Nanobody variants against a bacterial glyoxalase family protein

The target is a bacterial glyoxalase/bleomycin resistance/dioxygenase family protein.

Target sequence: MTTIEHVNMTVVDMDAALAFLAVAVPDFKIRQDAQSPKGYRWVHVGNEHCYFALQEPNPSSEPSIQPRSTYKSQGVNHIGLIIDDIDTIRERLLEKGYQPNGSMAHETHRKRMYFYDKAGFEWELVAYSSDKTEERYLYE

Starting nanobody, numbered sequentially along the chain: EVQLVESGGGLVQPGRSLTLSCAASGFPFRRAVMGWYRQAPGKQRELVAAILGVVTYYADSVKGRFTISRDNAKNSIYLQMNSLRPEDTALYYCAAFDFWTGEDYWGQGTQVTVSS

The two are predicted to dock like this:
Amino acid sequence: MTTIEHVNMTVVDMDAALAFLAVAVPDFKIRQDAQSPKGYRWVHVGNEHCYFALQEPNPSSEPSIQPRSTYKSQGVNHIGLIIDDIDTIRERLLEKGYQPNGSMAHETHRKRMYFYDKAGFEWELVAYSSDKTEERYLYE
Amino acid sequence: EVQLVESGGGLVQPGRSLTLSCAASGFPFRRAVMGWYRQAPGKQRELVAAILGVVTYYADSVKGRFTISRDNAKNSIYLQMNSLRPEDTALYYCAAFDFWTGEDYWGQGTQVTVSS
Repeated sequence: MTTIEHVNMTVVDMDAALAFLAVAVPDFKIRQDAQSPKGYRWVHVGNEHCYFALQEPNPSSEPSIQPRSTYKSQGVNHIGLIIDDIDTIRERLLEKGYQPNGSMAHETHRKRMYFYDKAGFEWELVAYSSDKTEERYLYE
Repeated sequence: EVQLVESGGGLVQPGRSLTLSCAASGFPFRRAVMGWYRQAPGKQRELVAAILGVVTYYADSVKGRFTISRDNAKNSIYLQMNSLRPEDTALYYCAAFDFWTGEDYWGQGTQVTVSS
């Protein structure tokens, strides 16, 4: 079965991303935190099924001449992660000063919420109340 | 053993300043989100300020008056509190979030009372 095995992405602040993930998805573990010979830090963080291949900007690359604008520029707007205890995770994120984007969305078979990490990247967190495929992706 | 030791609390008049200090030990200081929380009587504990590397966060109620800083050589954080108001009266806690382990650590707190 085809799945998303990893996402490789540049983060402007590695520790900001890692700190958010440590709160939001506590089953993710840092597997490697290393310096590339090309002069940038990279981190693999995930569980047994999937991971993020995070990297700081490659100093050998040409910098972007335009700031990225989410929902306007081509690219990733947010990343969604399935979690279990979404109400507890929401409270912990709020206690640590993370900023939500909107309120919790309540749908028939799932709850969803959006948060920014401390560097401004937007994460979506989703909890499903059903294991059945026809219920998990039901648009009512 | 993880220890977070706050100091610098006390009784001050409105409009005055205080500096809180927190000395940390027993965990990798440079890789923690460090912060100050406060809890006023009858209220929930709230984040006042946090620092991770050079990135800082402040509650809206303290922006422009409080400054968090970090001294990695002394494994310490500080909270400079200027223009204190009676509403700042609270027990102030030093806190650390070790984002490598997922563990939270808390100090015992230091009392700040702003009163005439």

All structures and binding outcomes here are computed predictions, with no measurements behind them.

The binder's Phe97, in CDR3, rests against Ala22, Val23 and Lys96 on the target's helices. What happens when p.Phe97Asp replaces its ring with a small acid?

Result: A predicted loss, and the starting design stays the parent, the design on which the next mutation is made. The variant cannot be placed reliably, so its contacts are unknown. A charged group is probably a poor cover for the nonpolar Ala22 and Val23.

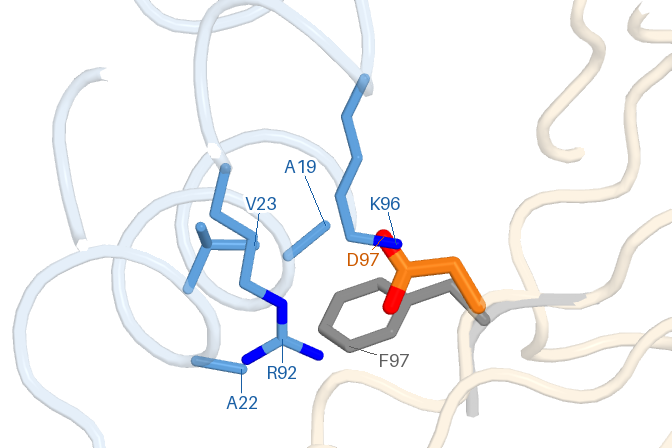
The p.Phe97Asp variant laid onto the parent's pose, with the old side chain gray, the new one orange, and target residues including Ala22, Val23 and Lys96 blue. Here and below, any dashes link polar atoms that lie close in one sampled model; the discussion ignores those that don't recur across predictions.

In the same loop, Phe99 touches the target's Asp15, Leu18 and Ala19. Does it matter if p.Phe99Tyr adds a hydroxyl?

Result: The mutation is expected to help, and it enters the parent. Tyr99 keeps those contacts, reaches target Ile30, and hydrogen bonds to target Asp15 and Arg41. A ring with a polar tip seems to suit this nonpolar patch bordered by charges.

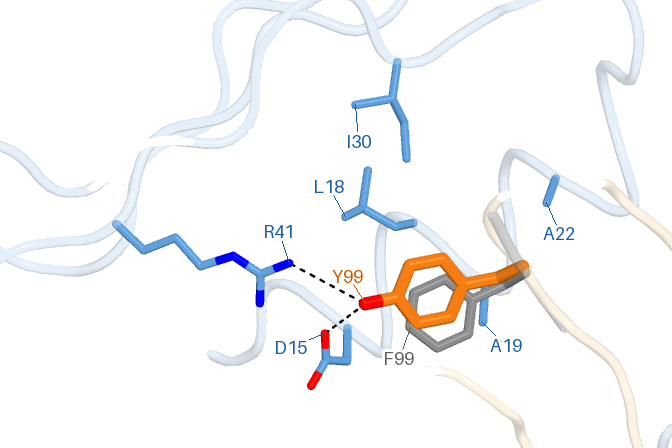
The site of p.Phe99Tyr, with target Asp15, Leu18, Ala19, Ile30 and Arg41.

Asp104 of CDR3 forms salt bridges with the target's Arg92 and Lys96. How does a longer, neutral amide fare in p.Asp104Gln?

Result: The predicted loss is large, and Asp104 stays. No dependable pose emerges, but glutamine cannot form salt bridges, which may be part of the cost.

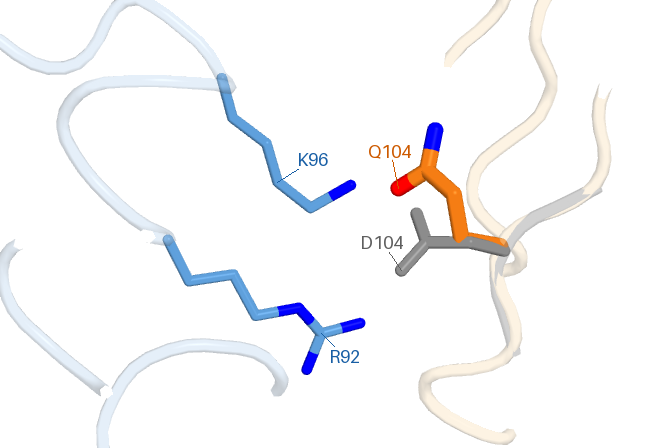
The p.Asp104Gln variant overlaid on the parent's pose beside target Arg92 and Lys96.

The binder's Tyr99 lies against target Asp15, Leu18, Ala19 and Ile30, and bonds to Asp15 and Arg41. What does a branched aliphatic side chain do there, in p.Tyr99Leu?

Result: It is expected to hurt badly, so the parent stands. The binder's placement is uncertain. Hydrophobic character alone appears insufficient, perhaps because leucine lacks a ring's reach and flat face.

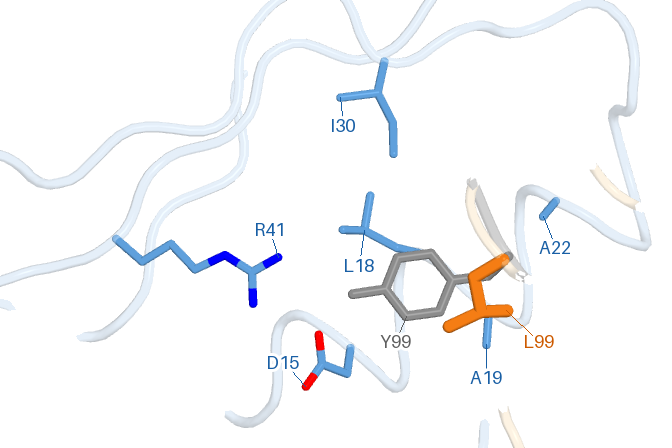
The p.Tyr99Leu variant set on the parent's pose near target Asp15, Leu18, Ala19 and Arg41.

Next door in CDR3, Trp100 leans on Ile30 and Asp33 in the target's strand region. What follows from the smaller ring of p.Trp100Tyr?

Result: A large predicted gain makes this the new parent. Tyr100 touches both residues and adds a hydrogen bond to Asp33, although the backbone of binder Gly102 loses one to target Arg92. Tyrosine likely matches both neighbours, offering a ring to the isoleucine and a hydroxyl to the acid.

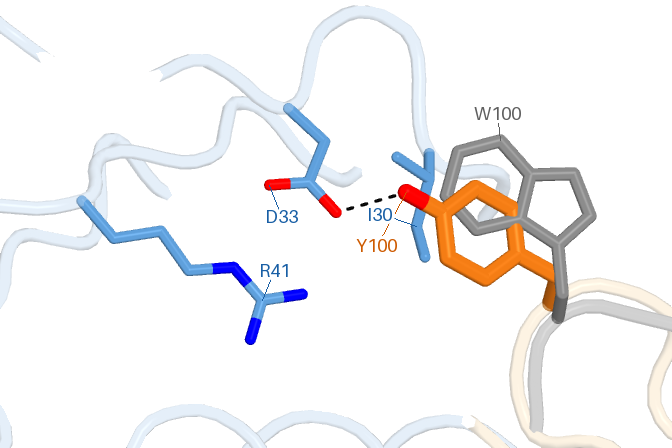
Target Ile30, Asp33 and Arg41 around p.Trp100Tyr.

Suppose the binder's Asp104, paired with target Arg92 and Lys96, becomes aromatic. Where does p.Asp104Tyr lead?

Result: To a large predicted loss, and the mutation is dropped. The binder is modelled in a different pose, with Tyr104 only grazing target Ile65. A bulky neutral ring presumably cannot hold the place of the small acid.

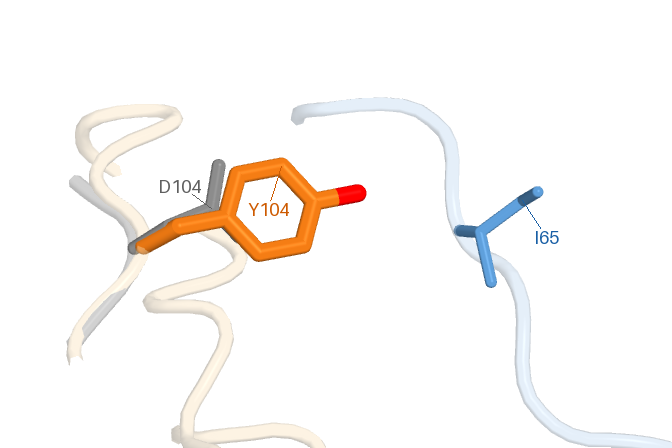
The p.Asp104Tyr site by target Ile65, with the old binder laid onto the new pose.

Over in CDR2, Val55 makes only glancing contact with the target's loop residues Asp13 and Lys118. What comes of the long, positive side chain of p.Val55Arg?

Result: This step brings a predicted gain and is carried forward. Arg55 lies along target Asp13, Lys118 and Ala119, forming a salt bridge with Asp13 and a hydrogen bond to the Lys118 backbone. The binder's framework Tyr37 also picks up a hydrogen bond to the backbone of target Glu95. Arginine's length probably brings it to partners that valine could hardly reach.

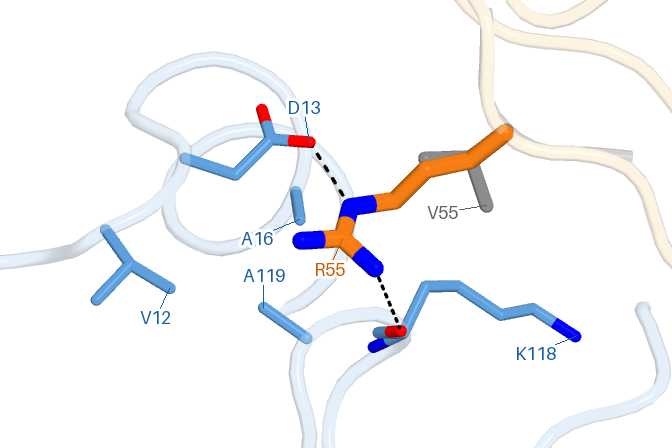
A view of p.Val55Arg with target Asp13, Lys118 and Ala119.

The parent now carries Arg55, Tyr99 and Tyr100. What if p.Tyr99Phe removes the hydroxyl that bonds to target Asp15 and Arg41?

Result: Predicted binding is essentially unchanged, and the parent keeps Tyr99. Phe99 still touches target Asp15, Leu18 and Ala19, but lacks both hydrogen bonds and the Ile30 contact. The hydroxyl's earlier benefit seems to depend on context, perhaps mattering less once other polar contacts are present.

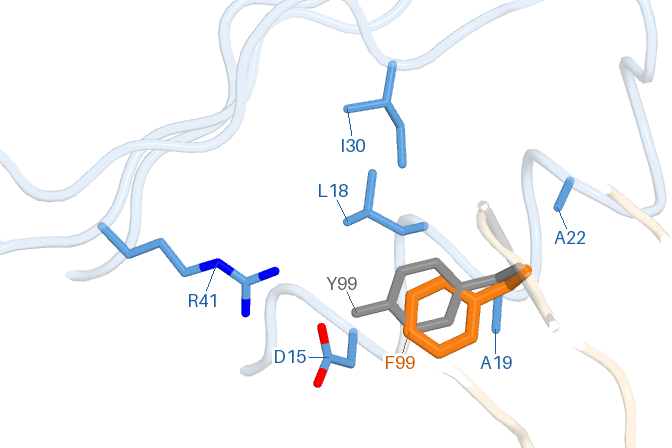
The p.Tyr99Phe site among target Asp15, Leu18, Ala19, Ile30 and Arg41.

The binder's Phe97 still covers target Ala22, Val23 and Lys96. How does p.Phe97Asp play out in this parent?

Result: Here it is expected to hurt greatly, and Phe97 remains. Asp97 forms a salt bridge with Lys96 but leaves Ala22 and Val23. Binder Tyr37 and Arg55 lose their hydrogen bonds to the target backbone and Leu47 comes off Lys96, while binder Tyr57 gains a bond to the backbone of target Lys118. One new charge pair apparently cannot repay the lost packing and the wider disturbance.

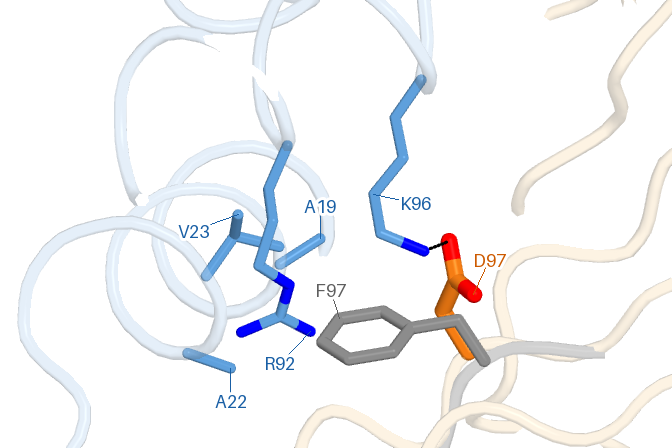
Target Ala22, Val23, Arg92 and Lys96 beside p.Phe97Asp.

The binder's Tyr100 touches target Ile30 and hydrogen bonds to Asp33. What is the effect of offering that acid a positive charge through p.Tyr100Arg?

Result: A predicted loss leaves the parent as it is. Arg100 keeps the Ile30 contact, and both it and binder Arg31 form salt bridges with Asp33. Both also sit near the target's Arg41, so repulsion may outweigh the attraction.

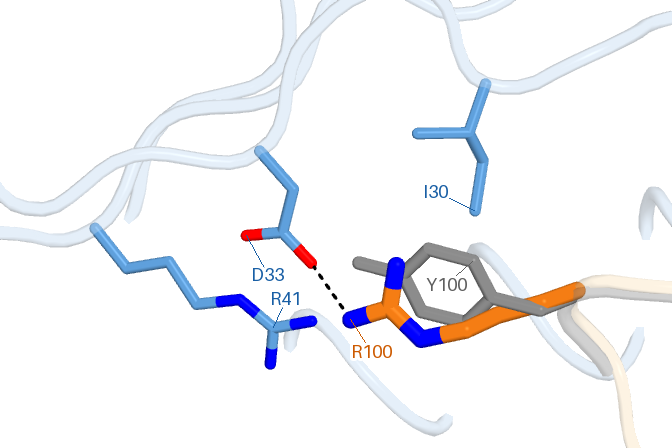
A close view of p.Tyr100Arg with target Ile30, Asp33 and Arg41.

And if p.Tyr100Leu puts a purely nonpolar side chain where tyrosine meets target Ile30 and Asp33?

Result: The step is rejected with a large predicted loss. Leu100 scarcely reaches Ile30 and has no contact with Asp33, suggesting that it is too short for one partner and chemically unsuited to the other.

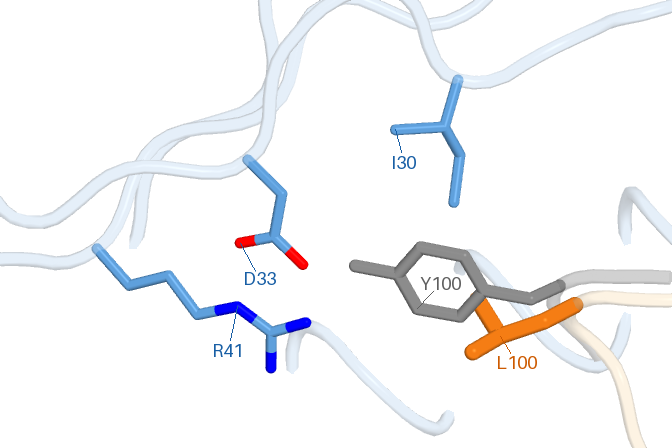
The p.Tyr100Leu site facing target Ile30, Asp33 and Arg41.

Proline restricts a loop's backbone. What does p.Tyr99Pro do at the position that spans target Asp15, Leu18, Ala19, Ile30 and Arg41?

Result: It is expected to hurt and is not kept. Pro99 touches only Ala19, while binder Tyr100 gains a hydrogen bond to target Arg41. Losing the ring's broad contact is the likely cost.

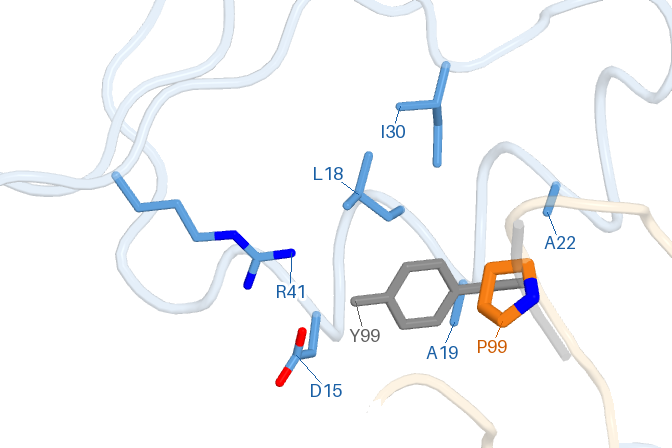
Target Asp15, Leu18, Ala19, Ile30 and Arg41 around p.Tyr99Pro.

With p.Asp104Glu, the binder's acid facing target Arg92 and Lys96 keeps its charge and grows by one methylene. Does that register?

Result: It registers as a large predicted loss, so aspartate is retained. Glu104 makes both salt bridges, though binder Arg55 loses its hydrogen bond to the backbone of target Lys118. These contacts do not explain so large an effect, but the extra length may shift how the binder sits.

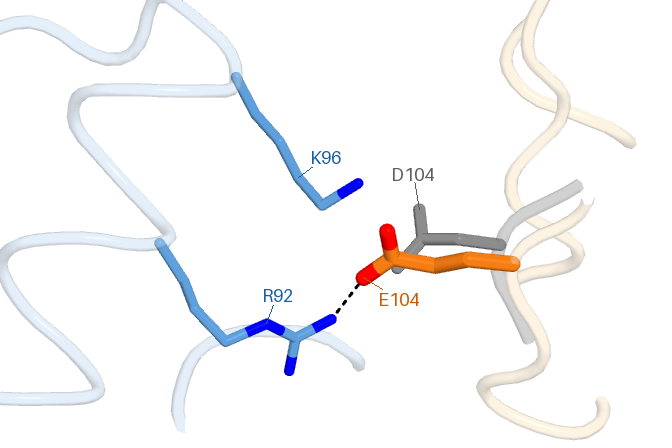
The p.Asp104Glu site with target Arg92 and Lys96.

Consider again the ring of binder Phe97, against target Ala22, Val23 and Lys96. How is a hydroxyl received there, in p.Phe97Tyr?

Result: With a predicted loss, and phenylalanine stays. Tyr97 preserves all three contacts and adds hydrogen bonds to the backbone of Ala22 and Val23, so the contacts give no clear reason. Possibly, taking the hydroxyl out of water costs more than those bonds return.

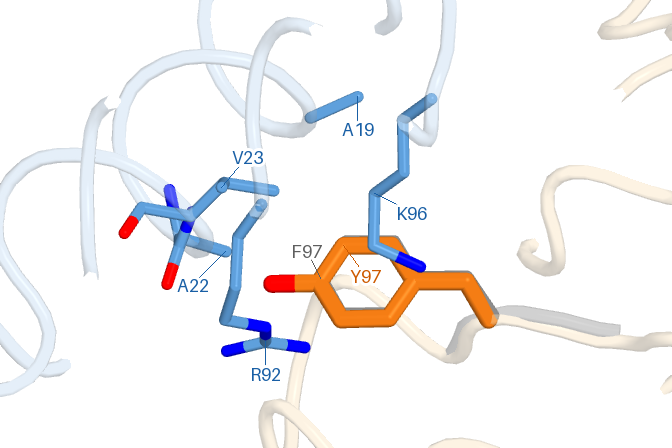
A view of p.Phe97Tyr against target Ala22, Val23 and Lys96.

Histidine is both aromatic and polar. How does it compare, in p.Tyr100His, with the tyrosine that touches target Ile30 and bonds to Asp33?

Result: The swap is expected to hurt, and the parent is unchanged. His100 holds on to Ile30 but loses Asp33, while binder Tyr37 gains packing against target Glu95. The shorter side chain probably cannot span Ile30 and Asp33 together.

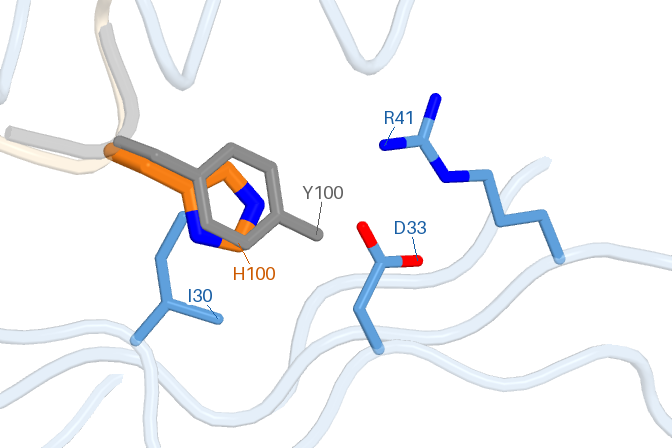
Target Ile30, Asp33 and Arg41 next to p.Tyr100His.

The best design overall is p.Val55Arg/p.Phe99Tyr/p.Trp100Tyr, a large predicted gain over the start, with a confidently modelled interface.

Its sequence: EVQLVESGGGLVQPGRSLTLSCAASGFPFRRAVMGWYRQAPGKQRELVAAILGVRTYYADSVKGRFTISRDNAKNSIYLQMNSLRPEDTALYYCAAFDYYTGEDYWGQGTQVTVSS

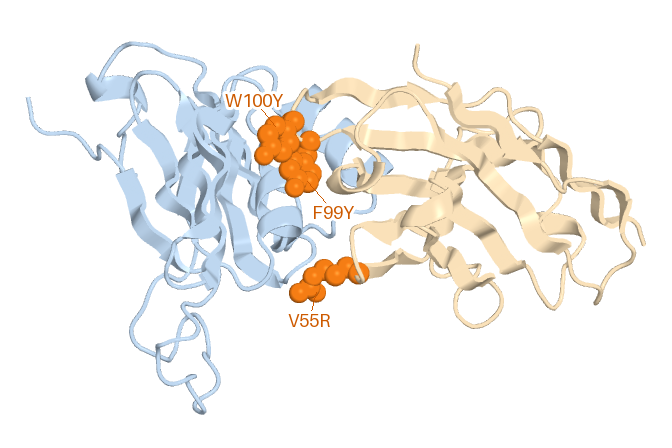
The whole final complex, with the target pale blue, the binder pale orange and the side chains of p.Val55Arg/p.Phe99Tyr/p.Trp100Tyr as orange spheres.

What, then, does this target want from a binder? The predictions favor an interface carried mainly by CDR3. They prefer phenylalanine at 97, over target Ala22, Val23 and Lys96, and an aromatic ring at 99, against Asp15, Leu18 and Ala19, where tyrosine and phenylalanine do about equally well in the final background. At 100 they prefer tyrosine, which meets target Ile30 and bonds to Asp33 without bringing a positive charge near Arg41. At 104 they favor aspartate for target Arg92 and Lys96, with length seeming to matter as well as charge. In CDR2, arginine at 55 is favored for reaching target Asp13 and the Lys118 backbone. Binder Tyr37, Leu47, Leu52 and Tyr57 supply further contacts, but their preferences are untested.

The predictions argue against aspartate or tyrosine at 97, leucine or proline at 99, tryptophan, arginine, leucine or histidine at 100, and every replacement tried at 104, even glutamate.